# Reading an arginine-rich face: an antibody Fv against a pentapeptide repeat protein

The target is a pentapeptide repeat-containing protein from *Streptomyces filipinensis*, and the binder is an antibody Fv. The site poses a mixed problem. Four target arginines (R32, R103, R123, R126) line it, acidic residues sit among them, and W108 and M83 offer greasy surface. A binder has to answer the charges while still covering the apolar parts. Structures and outcomes alike are computed, not measured: each effect reported here rests on an interface score from a structure prediction model.

Target sequence: MRIGGVLALEQVVQDAPEQATHAAQVLGHFVRDRAPPRPGYAPDGEPTPTDTSLPTIPEADVQVALTSLTRPKSRAHVDQSEMLSFATLYLAGARLFGADLTRADLSWANLTDVPGLTPEQVRSARINAETVLPPNIRTAVGLSTT

Starting design: VH: DVQLQESGPSLVKPSQTLSLTCSVTGDSIDSGYWSWIRKFPGNRLEYMGYVAYGDDKLYNPSLKSRISITRDTSKNQYYLDLNSVTTEDTATYYCANEYLDYWGQGTLVTVSA VL: DIVLTQSPATLSVTPGNSVSLSCRASQSLWLYLHWYQQKSHESPRLLIKYRNKKASGIPSRFRGRGRGTRFRLSINSVETEDFGMYFCQQDKLFLVTFGGGTKLEIK

Predicted starting complex, target first:
Amino acid sequence: MRIGGVLALEQVVQDAPEQATHAAQVLGHFVRDRAPPRPGYAPDGEPTPTDTSLPTIPEADVQVALTSLTRPKSRAHVDQSEMLSFATLYLAGARLFGADLTRADLSWANLTDVPGLTPEQVRSARINAETVLPPNIRTAVGLSTT
Amino acid sequence: DVQLQESGPSLVKPSQTLSLTCSVTGDSIDSGYWSWIRKFPGNRLEYMGYVAYGDDKLYNPSLKSRISITRDTSKNQYYLDLNSVTTEDTATYYCANEYLDYWGQGTLVTVSA
Amino acid sequence: DIVLTQSPATLSVTPGNSVSLSCRASQSLWLYLHWYQQKSHESPRLLIKYRNKKASGIPSRFRGRGRGTRFRLSINSVETEDFGMYFCQQDKLFLVTFGGGTKLEIK
């Protein structure tokens, strides 16, 4: 992470709660711009990263943004109609302990090796058959293993 | 594959409550988002709202004083209640999963005296 | 609310020809634009999800594209089974909205 460059949603909630939705939108764009796309899921005609460019854990600035976006107390101030979009992103190894994934879109996202991910977190989110989850979590939420 | 089936009355009188049931097989409604959509005469589609995990709900603001979407996970069913209906609520009502890729067959509800 | 404007309202085509349907959004959607087909007496059928990904079982003659606020559905070499209504739909917000539809009919 670039030190001092990532806006903390919890600080916005404390200082100007009416701006929480906008701050969450800015942080969400930051994550989408900086996290790698899952291989094969680039926009029309754009290249995808190779396996050799994919991190085993998110870059520090991405991780700080993920943590800030998903903090339960902060999310209570974001407009309920706003979706937290992580669709098609490669987020292997992300730390999501205690994260509120309600109204998050994980369609086609890769969450390989996310430590401590719970079935309850995933049930609260949007997933599809292409979402990559730790095997025990995939089984617990009823997605096919075949 | 997920299957959804709407059931309920096809005729409702003005000022009454329209109540529909969606029965779901092939997936558990405990997780994900479960939606109601309606199609008016003239082919206009309107998203009505959802119910989700932990009874999280979202209602279309144009309906929020009249609409209730609830669920019974033990029956794998979810429900639409629309209060104080008028003839303008005549539509085909659909239930659908969160990606709107599995829809029920639809049920026409006519509101008339 | 995010408003979706579809054009044209009706499109007449001879089978075998190609067509392109337009959907314009009141704000940028990125990939959160989807396309549906609805034939008479049927439920809507998802054709294209997330701007350009074909849904399961959808023929290759259907293609979605777009960027920002402007999206198109192309149907190469229209077949007789393709006639019906086409809707765009956004879920950038959880308050889903649909376009007004384009009727594809035989010329």

Numbering runs sequentially along each chain; H: and L: mark the binder's chains, and target residues carry no prefix. The starting design is the first "current lead", and every variant is built on the lead of its moment.

## CDR-H3 and its neighbors over R123 to N128

The first variant combines four edits: G to V at position H:32, Y to D at H:53, Y to N at H:99 and L to V at L:31. With them, the binder may well bind the target less avidly, so the lead stays. In the lead, H:Y99 in CDR-H3 lies against R126, I127 and N128 and hydrogen-bonds to the backbone of I127 and N128, while H:Y53 in CDR-H2 covers E120, R123 and S124. The model finds no dependable placement for the variant. Losing both rings may contribute, but the edits cannot be separated.

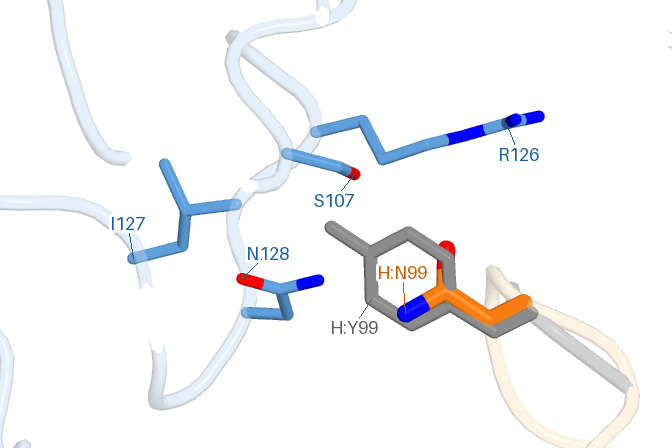
H:Y99N laid onto the earlier design's pose, with the old side chain in gray, the new one in orange and target residues S107, R126, I127 and N128 in blue. Only one of the repeated predictions is pictured each time, with dashes for its possible hydrogen bonds; the text goes by what most predictions agree on, which may be fewer bonds.

Next come G to D at H:32, Y to Q at H:99, Y to N at L:32 and K to I at L:92. The likely effect of this set is that binding gets weaker; the lead is unchanged. L:Y32 in CDR-L1 had packed on M83 and S85 and hydrogen-bonded to S85, and H:G32 had paired with R123 through its backbone. Again no reliable interface is predicted. Glutamine and asparagine bring polarity but no aromatic surface, a possible reason for part of the loss.

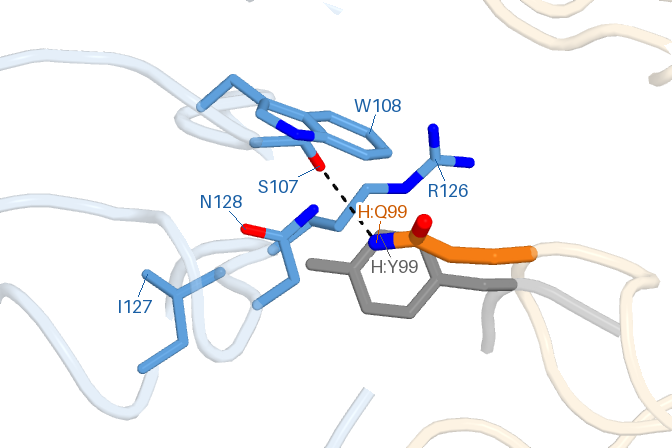
H:Y99Q beside target residues S107, W108, R126, I127 and N128.

The third variant carries Y to P at H:50, Y to Q at H:53 and F to P at L:94. Our model suggests that this trio hinders recognition of the target, and the lead holds. L:F94 in CDR-L3 joins S81 backbone to backbone and packs on S81, M83 and R103; H:Y50 makes only slight contact with Q80 and R103. The variant's pose is unresolved. Proline restricts the backbone, which may disturb the pairing with S81, though the other edits could matter as much.

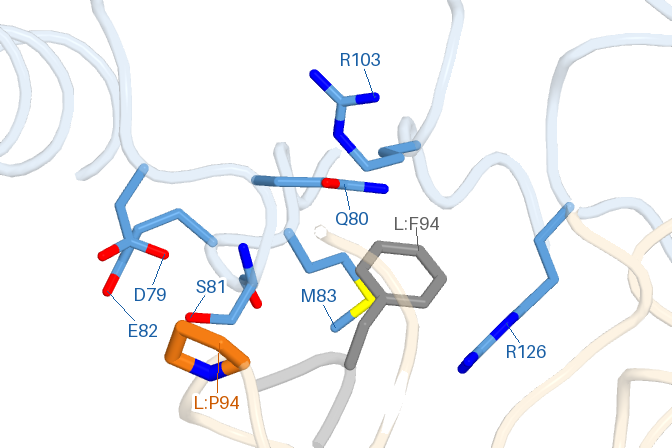
L:F94P laid onto the earlier design's pose, near target residues D79, Q80, S81, E82, M83, R103 and R126.

## CDR-H2 over Q80 and S81, and the surfaces beside it

A single edit follows, L to Y at position H:58. With it, the binder may well bind the target just as before, and the lead stays. Both leucine and tyrosine pack on Q80 and S81 from CDR-H2. The neighboring H:D56 loses its hydrogen bond to Q80, yet the tyrosine's broad surface probably keeps this patch covered.

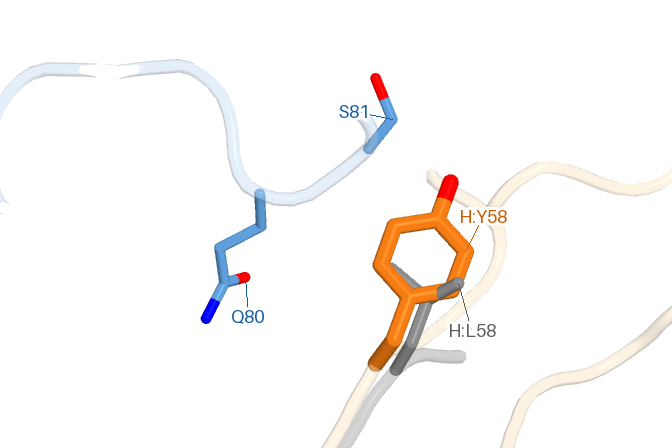
H:L58Y over target residues Q80 and S81.

Now Y to R at H:53, Y to I at H:99 and K to L at L:53. The likely effect of the three together is that binding gets neither stronger nor weaker, so nothing is carried forward. H:R53 still packs on R123 but sets like charges close together. H:I99 rests on W108, R126 and N128, and L:L53 moves from Y41 and W108 to P43 and T88. The whole pose shifts: H:Y33 loses its hydrogen bonds to the backbone of R103 and S124, while H:D27 and H:S28 find new ones at S144 and G142. These new contacts may offset the losses.

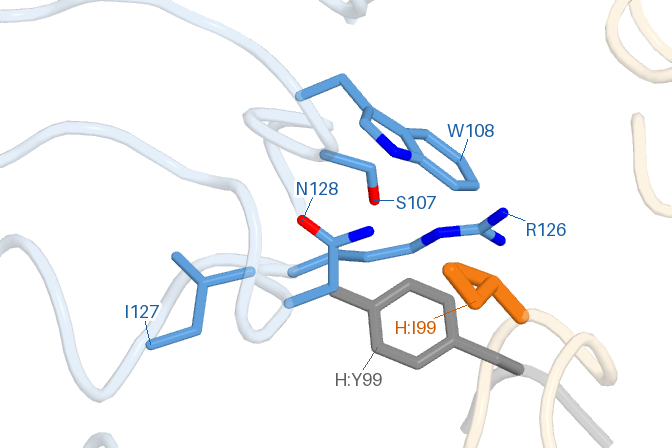
H:Y99I beside target residues S107, W108, R126, I127 and N128.

Four edits come next: K to Q at H:57, E to V at H:98, K to M at L:53 and F to L at L:94. Our model suggests that the combination hinders recognition of the target; the lead is kept. H:K57 had bonded to Q80 through its backbone, H:E98 had packed on R126, and L:K53 had lain on Y41 and W108. No trustworthy pose emerges, and the old contacts do not reveal which edit is responsible.

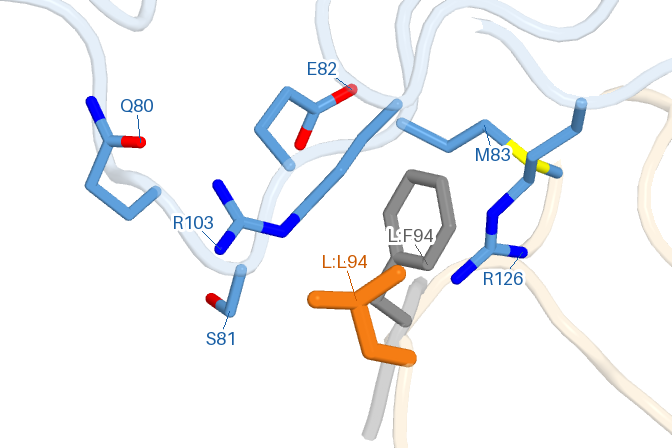
L:F94L near target residues Q80, S81, E82, M83, R103 and R126.

## CDR-L1 at S85, and CDR-H1 at R123

Here Y to W at position L:32 stands alone. With this edit, the binder may well bind the target less avidly, and the lead remains. The tyrosine had packed on M83 and S85 and hydrogen-bonded to S85. Tryptophan is aromatic too, but it is bulkier and lacks the hydroxyl, which may be why no settled interface is predicted.

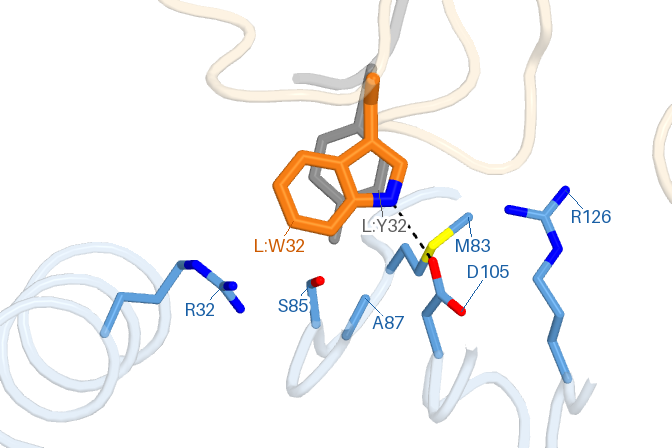
L:Y32W among target residues R32, M83, S85, A87, D105 and R126.

The next variant has S to H at H:31, Y to P at H:53 and E to T at H:98. The likely effect of these edits is that binding gets weaker, leaving the lead in place. H:S31 had touched R123, H:Y53 had spread over E120, R123 and S124, and H:E98 had packed on R126. The model cannot place the variant with confidence. Replacing the large tyrosine with compact proline may remove useful cover, but the blame cannot be assigned.

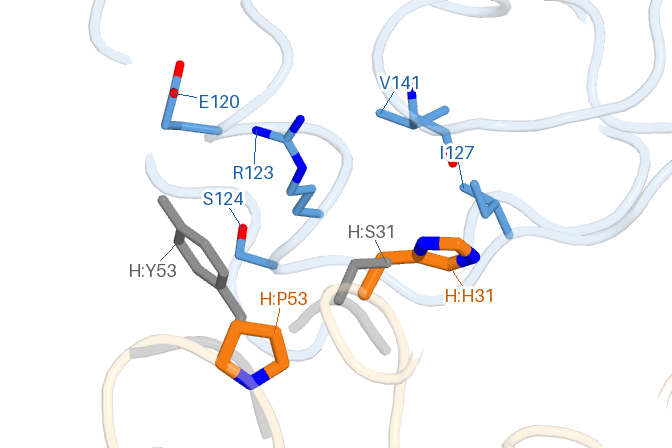
H:Y53P and H:S31H beside target residues E120, R123, S124, I127 and V141.

## CDR-L3 from E82 to R103

One edit is made in CDR-L3, L to K at position L:93. Our model suggests that it greatly enhances recognition of the target, and this variant becomes the current lead. Leucine had only packed on E82; lysine forms a salt bridge with it. Opposite charge is the simple likely reason, and it appears to outweigh the loss of the H:D56 hydrogen bond to Q80 and of H:Y99 packing on I127 and N128.

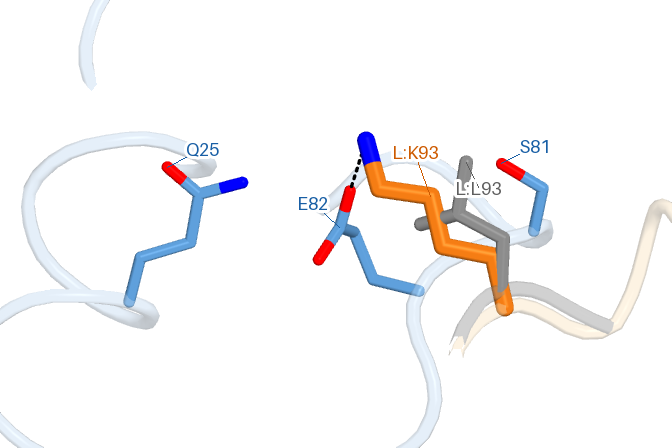
L:L93K beside target residues Q25, S81 and E82.

On this new lead, L to F at H:58, Y to W at L:50 and F to L at L:94 are combined. With them, the binder may well bind the target just as before, so the lead stands. H:F58 still covers Q80 and S81, and L:L94 keeps both its backbone pairing with S81 and its packing on S81, M83 and R103. L:W50 gives up a hydrogen bond to R126 but reaches A87 and S107 as well as W108. Largely preserved contacts are consistent with the even result.

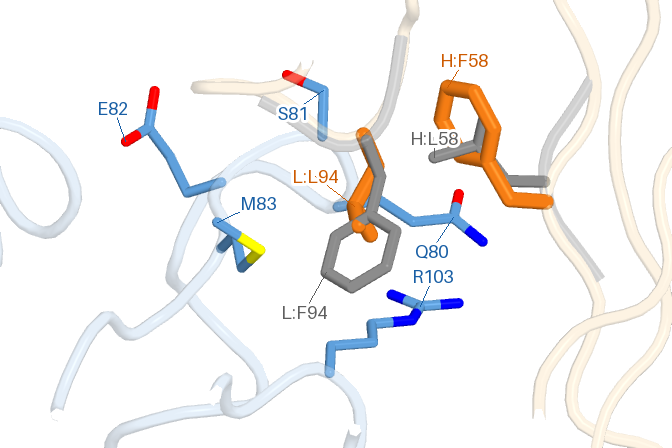
L:F94L and H:L58F over target residues Q80, S81, E82, M83 and R103.

Then Y to F at H:33, L to M at L:31, K to R at L:53 and F to W at L:94. The likely effect of the four is that binding gets much stronger, and all four are carried into the new current lead. L:W94 retains the phenylalanine's contacts, adds packing on R126 and hydrogen-bonds to the backbone of R103. H:F33 trades its hydrogen bonds for packing on R103, A125 and R126. L:M31 moves from P43 to A87 and T88, and L:R53 from W108 to Y41. Extra aromatic surface beside the arginines may help, but no single edit is isolated.

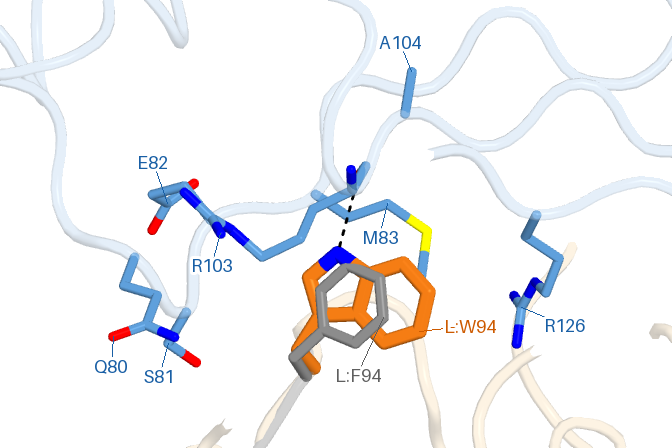
L:F94W among target residues Q80, S81, E82, M83, R103, A104 and R126.

## CDR-H3 and CDR-H2 around R126 and R123

Y to H at position H:99 is tried alone. Our model suggests that it does not affect recognition of the target, and the lead is unchanged. Histidine still packs on R126 and hydrogen-bonds to the backbone of I127, but drops the bond to S107 and the packing on I127 and N128. The retained contacts may be the ones that matter most here.

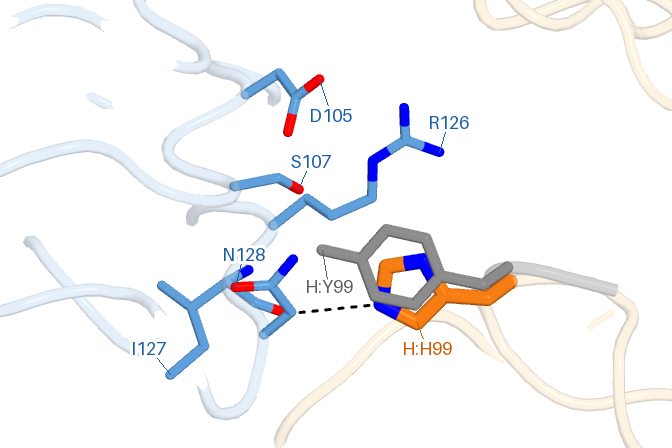
H:Y99H beside target residues D105, S107, R126, I127 and N128.

A broader set follows: F to V at H:33, Y to R at H:53, Y to W at H:99 and Y to T at L:50. With these edits, the binder may well bind the target just as before; the lead stays. H:V33 loses steady contact with the target. H:R53 hydrogen-bonds to the backbone of R123 and S124, H:W99 packs on S107, W108 and R126, and L:T50 still touches W108. Gains and losses may cancel, though the contacts cannot prove it.

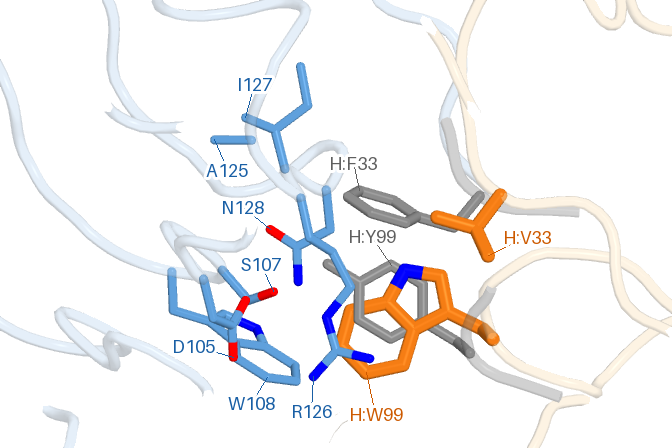
H:Y99W and H:F33V near target residues D105, S107, W108, A125, R126, I127 and N128.

Y to T at position H:53 is a lone edit. Its likely effect is that binding gets weaker, and the lead is retained. Threonine hydrogen-bonds to the backbone of R123 and packs on that residue, but loses S124, and H:F33 no longer packs on A125. The smaller side chain probably covers too little surface for its new bond to compensate.

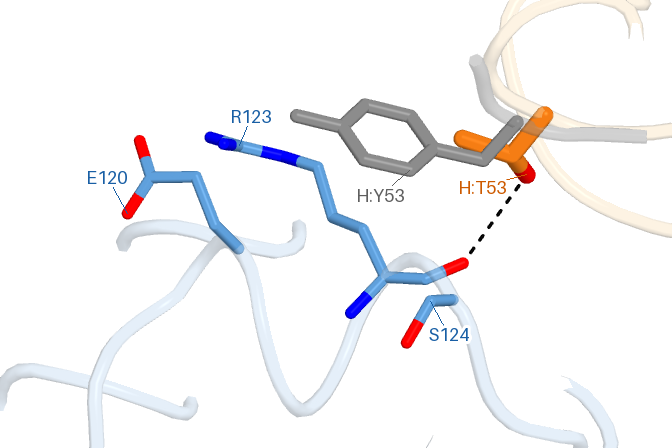
H:Y53T beside target residues E120, R123 and S124.

## CDR-L2 at D44, with CDR-H3 and CDR-H2

This variant joins E to S at H:98, Y to H at H:99 and N to F at L:52. Our model suggests that the trio enhances recognition of the target, and it becomes the current lead. L:F52 packs on D44 and G45, which asparagine only grazed, and neighboring L:R51 gains a salt bridge with D44. H:S98 still packs on R126. Since H:Y99H alone changed little on the same lead, the gain more likely involves the other two edits or the combination; the improved grip on D44 is a plausible source.

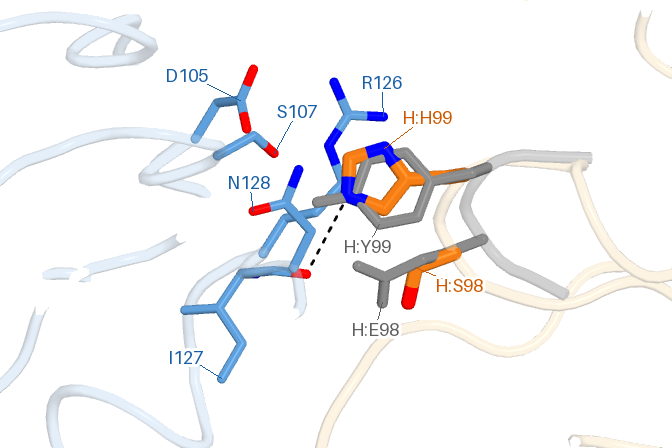
H:Y99H and H:E98S beside target residues D105, S107, R126, I127 and N128.

With L to N at position H:58, the binder may well bind the target less avidly, so the lead holds. Leucine's packing on Q80 and S81 disappears, leaving asparagine with a faint contact to R103. H:K57 also loses its backbone bond to Q80. L:K92 takes over the salt bridge to E82 from L:K93, so that charge pairing survives. Swapping an apolar side chain for a polar one probably costs cover at Q80 and S81.

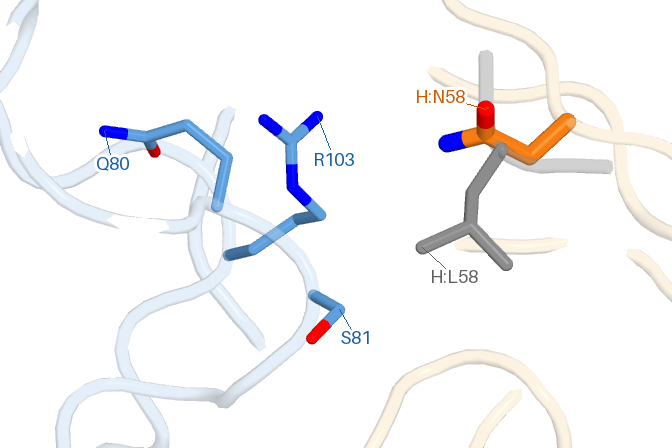
H:L58N near target residues Q80, S81 and R103.

The overall best is therefore the variant with H:E98S, H:Y99H and L:N52F, built on the earlier gains. It is predicted to bind far more strongly than the starting design.

Final design: VH: DVQLQESGPSLVKPSQTLSLTCSVTGDSIDSGFWSWIRKFPGNRLEYMGYVAYGDDKLYNPSLKSRISITRDTSKNQYYLDLNSVTTEDTATYYCANSHLDYWGQGTLVTVSA VL: DIVLTQSPATLSVTPGNSVSLSCRASQSLWMYLHWYQQKSHESPRLLIKYRFRKASGIPSRFRGRGRGTRFRLSINSVETEDFGMYFCQQDKKWLVTFGGGTKLEIK

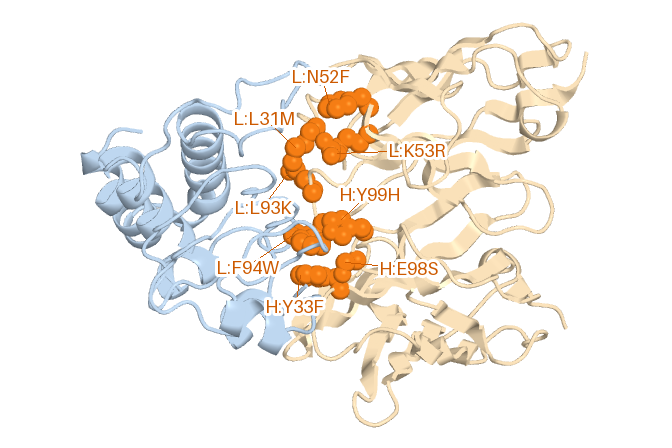
The whole final complex, with the target in pale blue, the binder in pale orange and the side chains that differ from the start as orange spheres.

## What this target wants from a binder

The predictions favor matching charge where the target offers it. Lysine at L:93, facing E82, has the clearest support because it was tested alone. L:D91 with R126, H:D56 with R103 and L:R51 with D44 complete the pattern in the final model.

Between those pairs, the site favors broad side chains. H:58 accepts leucine and tyrosine, and phenylalanine in a combination, but asparagine is disfavored. H:53 prefers tyrosine to threonine; arginine is tolerated only in mixed sets. H:99 takes tyrosine or histidine about equally, whereas asparagine and glutamine appear only in weakened combinations. L:32 favors tyrosine over tryptophan.

Tryptophan at L:94 and phenylalanine at L:52 and H:33 belong to improved combinations, so they are promising rather than proven. Proline at L:94 or H:53 is best avoided, with the same caution: it was never tested alone.